Researcher: The target is a DUF7249 family protein from Peptoniphilus, possibly just one domain of it.

Target sequence: MKNTTYNGYKNYNTWNIALWISNNYNLYNLAVDFMNNFKGQAPYKKFIEFLELSNSKTPDNVKYIDNKLSYRELNSFMRDLI

Starting antibody Fv, numbered sequentially along each chain: VH: QVQLVQSGAEVKKPGSSVKVSCKASGYTFTSYFINWVRQAPGQGLEWMGRVYPYNGETDYAEKFKKRVTITADKSTSTAYMELSSLRSEDTAVYYCARSRKGFYYLDYWGQGTLVTVSS VL: EIVLTQSPDFQSVTPKEKVTITCSANSAVIFMYWYQQKPDQSPKLWVHGTSNLASGVPSRFSGSGSGTDFTLTINSLEAEDAATYYCHHFDNYRQTFGGGTKVEIK

Co-folded model of the target and the binder:
């Protein structure tokens, strides 16, 4: 993404998920706990499934599972939590 | 370990420019924004702007937009802040500070660079 | 443009007593951030996302608030807590600090 990022992310939707996971008290602490025990390559979808949020949205109406998301960036975001 | 090491103190005359460097180490330089924050003597913190080293994208505070240029050199992992048309009220400690994309807080800070503007 | 107003500007507090620092925004914000700065040192991240303590921050600190009103609390002041505390907000790419609150040991 040479000239069109949203705060360093591919798009608004990917950024919005990172925003809520990094700043919401419950989501943040659950994500950190999850990553401290996770032993795989692709944590983001597993984290969303663990919380049973696969059919849910952020408070800004962004779906946690959507083909427009950059899962590569969200996996990197999750790994950098610890 | 993450480090941000800044260039040394400078004394400048009114009307001149200053360019402060911030060399990053201990992390992937292109994955984090570099922010510039200044602090006049005895005063609070004032955000000036940021650069995303991955692609050179910048955002500036309105107050500084016409006088500040923030850049990053990926090959040396170094960010720069240049402030032009200096005045005595620009006397301050200038900090660089890192924020990762998606996280907006400034988790690691440089040691600060005192810029003194005097006639 | 968001303006953050901290109160008080200065507190001198007896050890072990509670310290409350407030940060008021001129319009509603979702998250607030806090930094601690000791004399002649760079600021340090202290609280992010309103209530998440940064790594190494003692549990006697807490952050809270919503809308326009946010607080940083020290429930029992220790000598090493003497510092200036700044609140911080961002909206996409713009970032604003409060004016700071200096806390001293009485």
């Amino acid at each position: 993404m040479k000239n069109t990022t949203y705060n360093g992310y591919k798009n608004y939707n990917t950024w919005n998920i990172a925003l809520w996971i990094s700043n919401n008290y419950n989501l943040y602490n659950l994500a950190v706990d999850f990553m401290n025990n996770f032993k795989g390559q692709a944590p983001y979808k597993k984290f969303i499934e663990f919380l049973e949020l696969s059919n849910s949205k952020t408070p800004d109406n962004v779906k946690y599972i959507d083909n427009k998301l950059s899962y590569r960036e969200l996996n990197s975001f999750m790994r950098d939590l610890i | 370990q993450v480090q941000l090491v800044q260039s040394g103190a400078e004394v400048k005359k009114p009307g001149s420019s200053v360019k402060v460097s911030c060399k990053a180490s201990g992390y992937t330089f292109t994955s984090y924004f570099i922010n510039w924050v200044r602090q006049a003597p005895g005063q609070g913190l004032e955000w000036m702007g940021r650069v995303y080293p991955y692609n050179g994208e910048t955002d500036y505070a309105e107050k500084f937009k016409k006088r500040v240029t923030i850049t990053a050199d990926k090959s040396t992992s170094t960010a720069y802040m240049e402030l032009s048309s200096l005045r005595s009220e620009d006397t301050a400690v200038y900090y660089c500070a890192r924020s990762r994309k998606g996280f907006y807080y400034l988790d690691y800070w440089g040691q600060g660079t005192l810029v003194t503007v005097s006639s | 443009e968001i303006v953050l107003t901290q109160s008080p500007d200065f507190q001198s507090v007896t050890p072990k007593e509670k310290v409350t620092i407030t940060c008021s925004a001129n319009s509603a914000v979702i998250f607030m951030y806090w930094y601690q700065q000791k004399p002649d040192q760079s600021p340090k991240l202290w609280v992010h996302g309103t209530s998440n303590l940064a790594s190494g921050v003692p549990s006697r600190f807490s952050g809270s608030g919503s809308g326009t009103d946010f607080t940083l609390t020290i429930n029992s002041l220790e000598a090493e807590d003497a510092a200036t505390y700044y609140c911080h907000h961002f909206d996409n790419y713009r970032q604003t600090f409060g004016g700071g609150t200096k806390v001293e040991i009485k």

Modeller: All structures and binding outcomes here are computed predictions, not measurements.

Researcher: The first trial is VH Asn55Gln + VL Gly49His. VH Asn55 grazes target Asn3 and Thr5, and VL Gly49 grazes target Asn23. Is the prediction stronger, weaker or unchanged binding?

Modeller: Stronger, so this becomes the current lead. The pose shifts. VH Gln55 hydrogen-bonds to target Asn3, Thr4 and Thr5, while VL His49 bonds to the target's Ser22 backbone and packs against its Tyr28. Either longer reach could help.

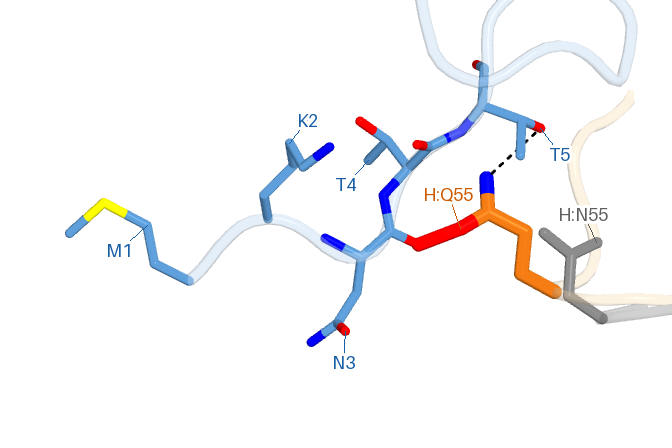
VH Asn55Gln beside target Asn3, Thr4 and Thr5, with the old side chain gray, the new orange and target residues blue. These views use one predicted model apiece and draw its polar contacts as dashes; some don't hold up in repeat predictions, and the text doesn't count them.

Researcher: VH Gln55Asn + VL Ile30Thr gives up that glutamine and replaces an isoleucine resting on target Tyr25. Is tighter binding predicted than for the current lead?

Modeller: Yes, and both mutations carry forward. VH Asn55 keeps bonds to target Asn3 and Thr5, so glutamine seems dispensable. VL Thr30 still meets target Tyr25. The contacts don't explain the gain.

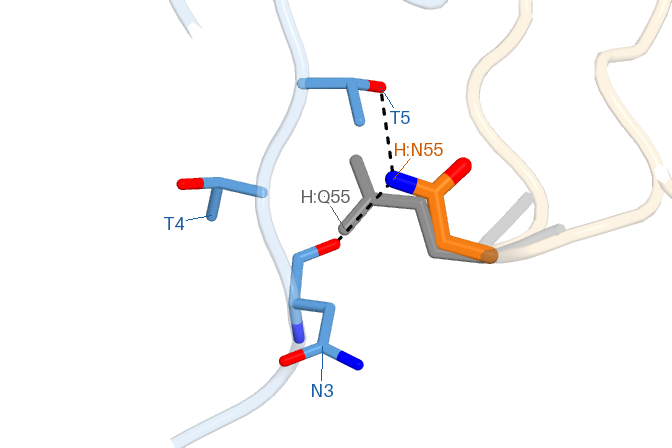
VH Gln55Asn beside target Asn3, Thr4 and Thr5.

Researcher: VL His49 hydrogen-bonds to target Ser22 and Tyr28. True or false: VL His49Val would cost predicted binding.

Modeller: True, by a lot, and no reliable pose emerges. Valine's branched, nonpolar side chain may fit poorly among these polar groups.

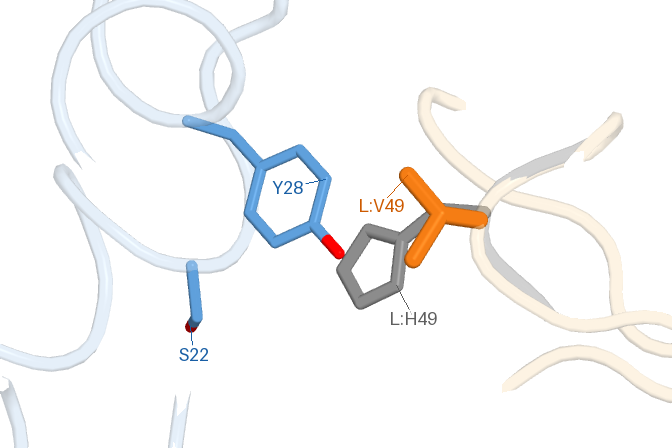
VL His49Val laid onto the earlier pose, near target Ser22 and Tyr28.

Researcher: VH Phe33Tyr + VL His49Gly removes that same histidine and changes a ring lying against target Asn7 and Gly8. Stronger, weaker or unchanged?

Modeller: Much weaker, as modelled. The pose moves, VH Tyr33 only brushes those residues, and the VL Gly49 backbone bonds to target Asn23. Loosened contact around target Gly8 may contribute.

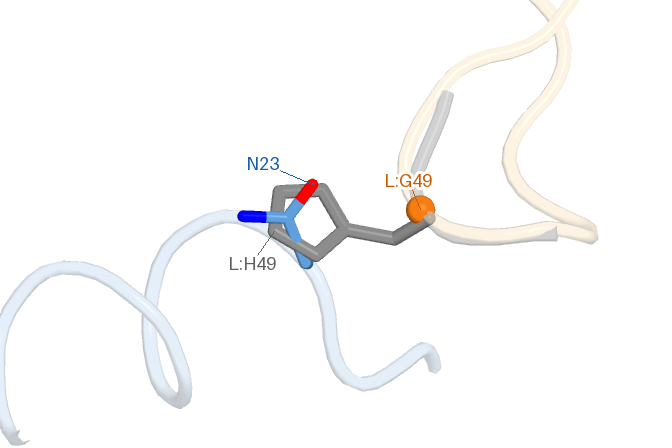
VL His49Gly near target Asn23, with the old binder laid onto the new pose.

Researcher: VH Tyr54 hydrogen-bonds to target Asn3. Does VH Tyr54Gly + VL His49Gly bind more tightly?

Modeller: No, predicted binding is far weaker. VH Gly54 loses contact, and VL Gly49 only skims target Asn23. In the shifted pose, VH Phe33 and Arg50 release target Asn7, which may account for the drop.

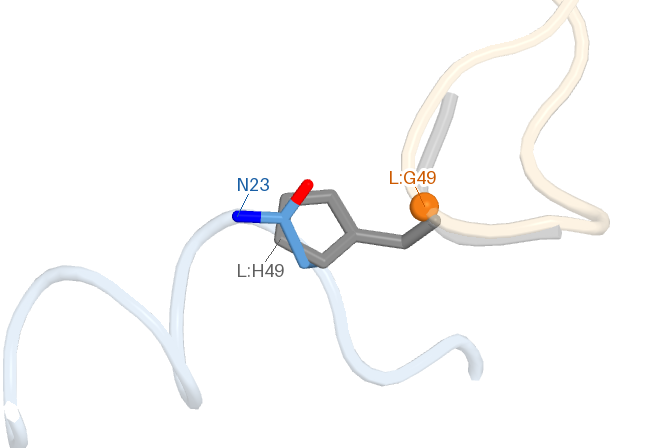
VL His49Gly beside target Asn23, with the old binder overlaid on the new pose.

Researcher: VL Thr30 rests on target Tyr25, and VL Phe90 grazes target Asn23. True or false: VL Thr30His + VL Phe90Pro would cost binding.

Modeller: True, it is predicted to weaken. VL His30 reaches target Asn23, Asn24 and the Tyr25 backbone, but VL Pro90 makes no lasting contact. VH Glu57 also loses its bonds to target Asn7 and Gly8, perhaps outweighing the additions.

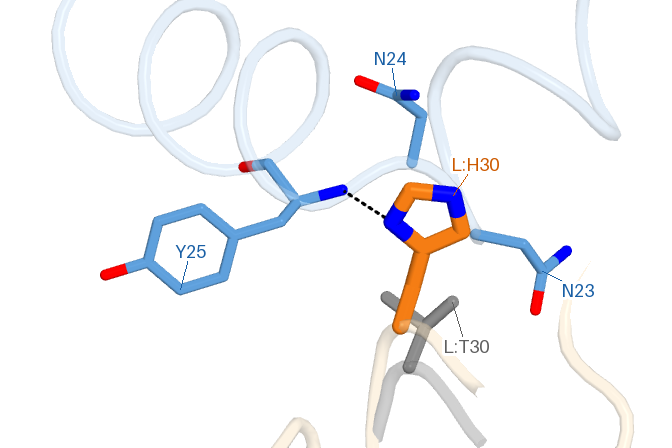
VL Thr30His beside target Asn23, Asn24 and Tyr25.

Researcher: Where does VH Phe33Asn fall, replacing the CDR-H1 ring against target Asn7 and Gly8: stronger, weaker or unchanged?

Modeller: Far weaker in the prediction, with no dependable pose. Glycine leaves the target backbone exposed, and a flat, nonpolar ring probably covers it better than a small amide.

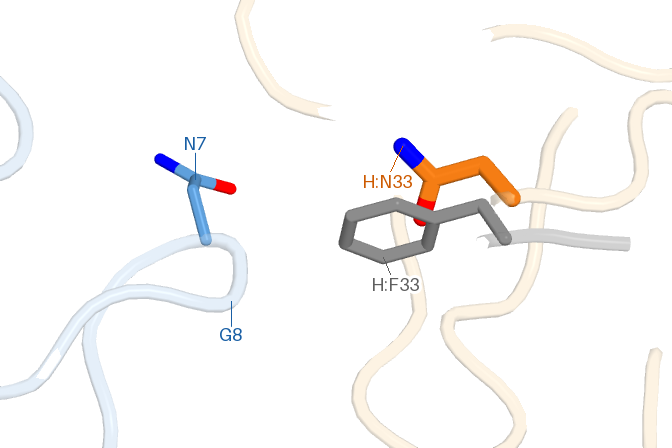
VH Phe33Asn near target Asn7 and Gly8.

Researcher: VH Tyr52 hydrogen-bonds to target Gly8, the VH Gly102 backbone to target Ser22, and VL Asn52 to target Tyr28. Does VH Tyr52His + VH Gly102Tyr + VL Asn52Leu bind more tightly?

Modeller: No, computed binding falls sharply and the pose is uncertain. Tyrosine may crowd the snug CDR-H3 turn, but any of these mutations could be responsible.

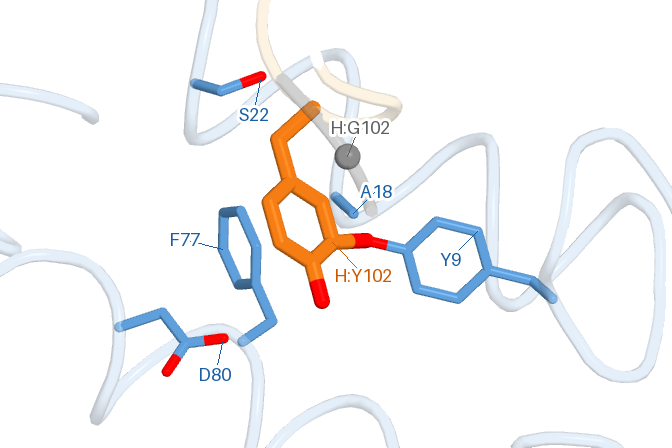
VH Gly102Tyr among target Tyr9, Ala18, Ser22, Phe77 and Asp80.

Researcher: VH Tyr52Ile + VL Tyr93Ala changes that partner of target Gly8 and a tyrosine without stable target contact. True or false: binding suffers.

Modeller: True, a large loss is predicted. VH Ile52 packs against target Asn7 and Gly8 but cannot hydrogen-bond, and VH Arg50 loses its bond to target Asn7. VL Ala93 stays clear. The disrupted polar network is a plausible cause.

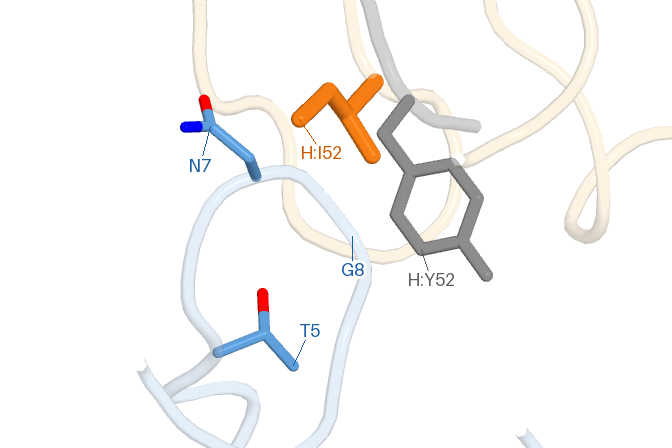
VH Tyr52Ile beside target Thr5, Asn7 and Gly8.

Researcher: VH Tyr32 has no lasting target contact. Is VH Tyr32Ser stronger, weaker or unchanged?

Modeller: Stronger by prediction, making it the current lead. The serine stays off the target too, but VH Arg100 gains a salt bridge to target Asp80, and VH Phe103 packs against that aspartate. Removing bulk may let CDR-H3 settle.

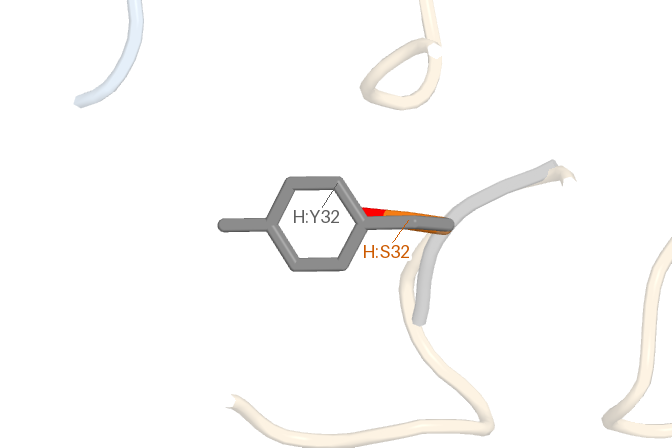
VH Tyr32Ser, with no target residue close enough to draw.

Researcher: VH Tyr52 meets target Gly8, VH Asp59 grazes target Asn7, and VL Phe31 lies against target Asn23, Asn24, Tyr25 and Tyr28. Does VH Tyr52Lys + VH Asp59Glu + VL Phe31Tyr bind more tightly?

Modeller: No, modelled binding is much weaker, without a trustworthy pose. VH Tyr52 again looks hard to replace, though it is not changed alone.

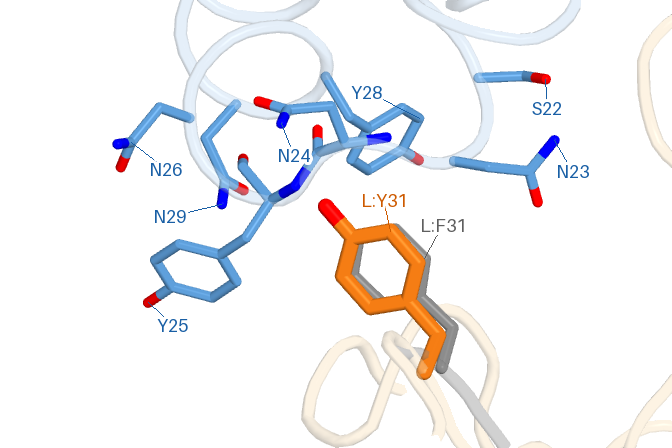
VL Phe31Tyr near target Asn23, Asn24, Tyr25 and Tyr28.

Researcher: VH Tyr54 touches target Asn3, and VH Tyr104 hydrogen-bonds to target Trp15. True or false: VH Tyr54Gly + VH Tyr104Pro would cost binding.

Modeller: True, predicted binding declines. Neither replacement holds a target contact, and VH Phe103 leaves target Ser22. Those combined losses may explain it.

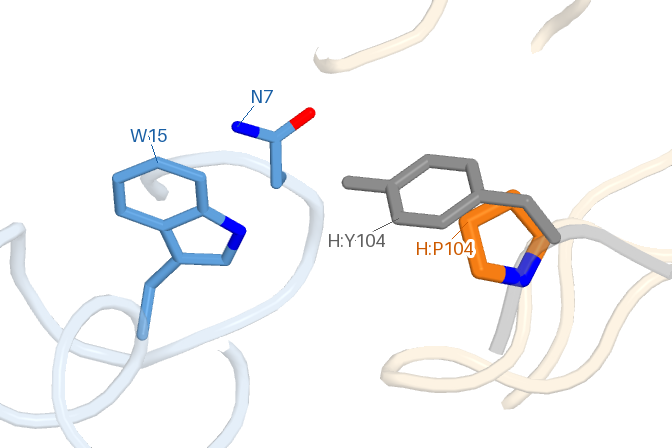
VH Tyr104Pro near target Asn7 and Trp15.

Researcher: VH Lys101 bonds to target Gly8 and Tyr9 and forms a salt bridge with Glu73. VH Phe103 packs against target Ser22, Phe77, Asp80 and Leu81. Is VH Lys101Val + VH Phe103Arg stronger, weaker or unchanged?

Modeller: Much weaker, computationally. VH Val101 keeps the packing but loses the hydrogen bonds and salt bridge. VH Arg103 puts a charge against target Phe77 and Leu81, probably a poor match for their hydrophobic surfaces.

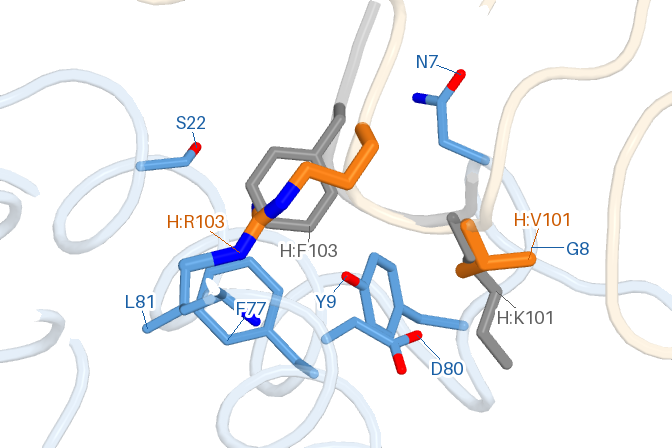
VH Lys101Val + VH Phe103Arg beside target Gly8, Tyr9, Phe77 and Leu81.

Researcher: VH Ser31 has no stable contact, VH Tyr104 bonds to target Trp15, and VL His49 to target Ser22 and Tyr28. Does VH Ser31Asp + VH Tyr104Pro + VL His49Gly bind more tightly?

Modeller: Yes, tighter binding is predicted, and this becomes the current lead. The pose shifts: VH Pro104 meets target Leu19, the VL Gly49 backbone bonds to target Asn23, and VL Thr30 and Phe31 reach target Trp20. VH Asp31 makes no lasting contact. The proline and glycine each appeared in weaker combinations, so shrinking both side chains together may let this helix nestle in.

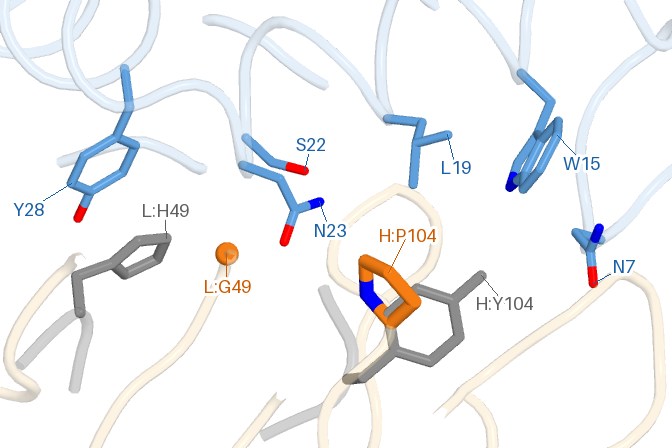
VH Tyr104Pro + VL His49Gly near target Trp15, Leu19, Ser22 and Asn23.

Researcher: VL Phe31 now covers target Leu19, Trp20, Asn23 and Asn24. VL Asn52 bonds to the target's Asn23 backbone, and VL Tyr93 skims target Thr5 through Asn7. True or false: VL Phe31Tyr + VL Asn52Arg + VL Tyr93Phe would cost binding.

Modeller: True, heavily, according to the prediction. VL Arg52 reaches target Tyr28 and Asn29, and VL Phe93 packs against target Tyr6 and Asn7. However, VL Tyr31 loses target Trp20, and backbone bonds around target Ser22 and Asn23 disappear, which likely matters more.

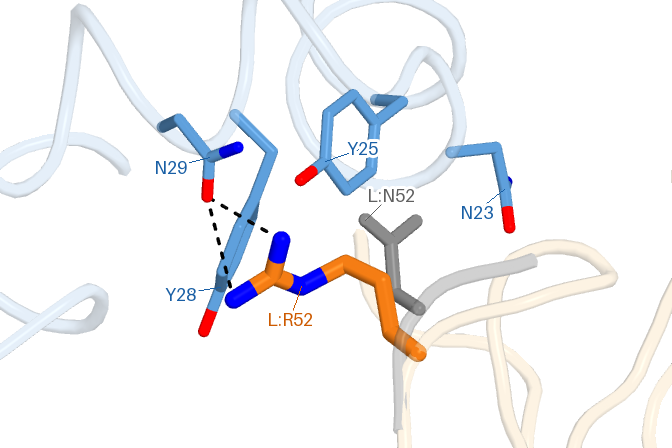
VL Asn52Arg beside target Asn23, Tyr25, Tyr28 and Asn29.

Researcher: VH Phe33Asn + VH Lys101Pro replaces the ring on target Asn7 and the lysine paired with target Glu73. Stronger, weaker or unchanged?

Modeller: Far weaker as computed, with no convincing pose. The asparagine was already damaging alone, and proline offers neither a charge nor a backbone NH.

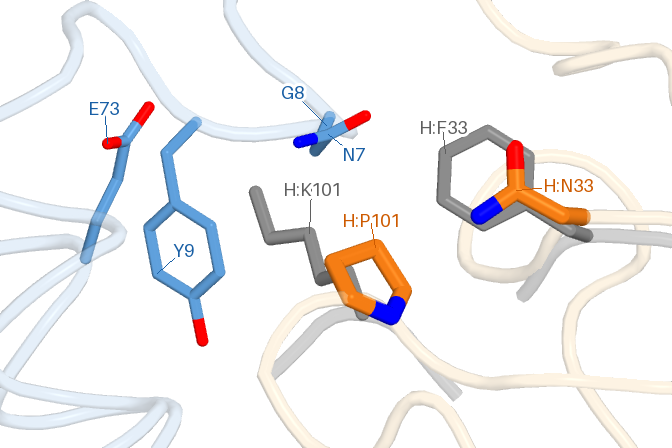
VH Lys101Pro + VH Phe33Asn near target Asn7, Gly8, Tyr9 and Glu73.

Researcher: VH Glu57 bonds to target Thr5, VH Phe103 sits against target Phe77 and its neighbors, and VL Phe90 touches target Asn7 and Trp15. Does VH Glu57Asn + VH Phe103Leu + VL Phe90Asn bind more tightly?

Modeller: No, it is expected to bind much more weakly. Both asparagines lose contact, and VH Leu103 keeps target Ser22 and Phe77 but misses Asp80 and Leu81. The smaller side chains probably leave gaps.

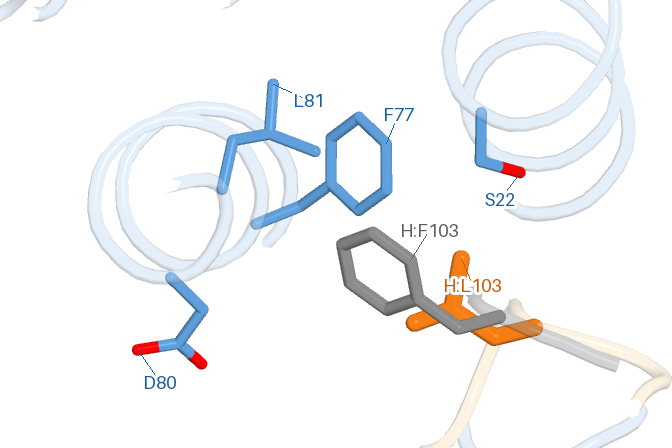
VH Phe103Leu beside target Ser22, Phe77, Asp80 and Leu81.

Researcher: VL Asn92 hydrogen-bonds to target Tyr6. True or false: VL Asn92Ser would cost binding.

Modeller: False, predicted binding is essentially retained, and the current lead stays. Serine packs against target Tyr6 instead, suggesting that the bond adds little.

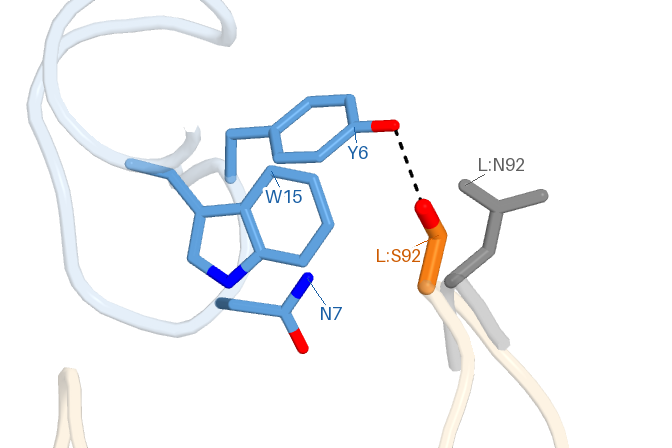
VL Asn92Ser near target Tyr6, Asn7 and Trp15.

Researcher: Which design is best overall?

Modeller: The one carrying VH Ser31Asp + VH Tyr32Ser + VH Tyr104Pro + VL Ile30Thr. It is predicted to bind far better than the start, with a confidently modelled interface.

Final sequences: VH: QVQLVQSGAEVKKPGSSVKVSCKASGYTFTDSFINWVRQAPGQGLEWMGRVYPYNGETDYAEKFKKRVTITADKSTSTAYMELSSLRSEDTAVYYCARSRKGFPYLDYWGQGTLVTVSS VL: EIVLTQSPDFQSVTPKEKVTITCSANSAVTFMYWYQQKPDQSPKLWVHGTSNLASGVPSRFSGSGSGTDFTLTINSLEAEDAATYYCHHFDNYRQTFGGGTKVEIK

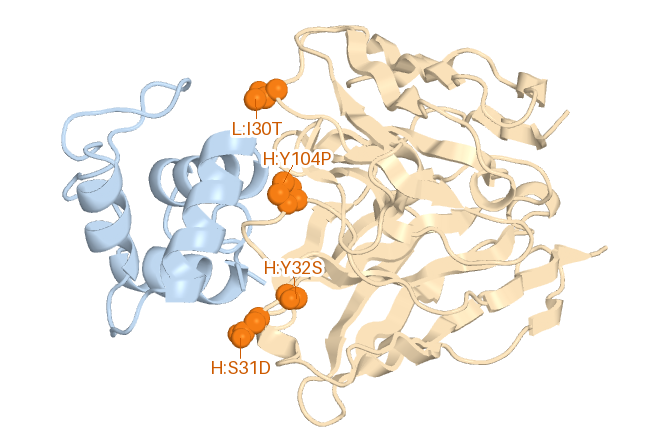
The final complex, with the target pale blue, the binder pale orange and side chains differing from the start as orange spheres.

Researcher: What does this target want from a binder?

Modeller: At the target's Asn7 and Gly8 loop, the predictions favor aromatic cover from VH Phe33 and Tyr52, with polar support nearby from VH Arg50 and Glu57. In CDR-H3, they favor positive VH Lys101 facing target Glu73, compact VH Gly102 beside target Ser22, and aromatic VH Phe103 against target Phe77 and Leu81. Along the helix bearing target Leu19, Trp20 and Asn23, they favor VL Phe31 for packing, VL Tyr33 and Asn52 for hydrogen bonds, and small VH Pro104 and VL Gly49 in combination. Serine is preferred to tyrosine at VH 32, just outside the interface.

The clearest mutations to avoid are VH Phe33Asn and VL His49Val, each damaging alone in the predictions. Replacing VH Tyr52, Tyr54, Lys101 or Phe103, or VL Phe31 or Phe90, also looks unfavorable, though that evidence comes only from combined mutations.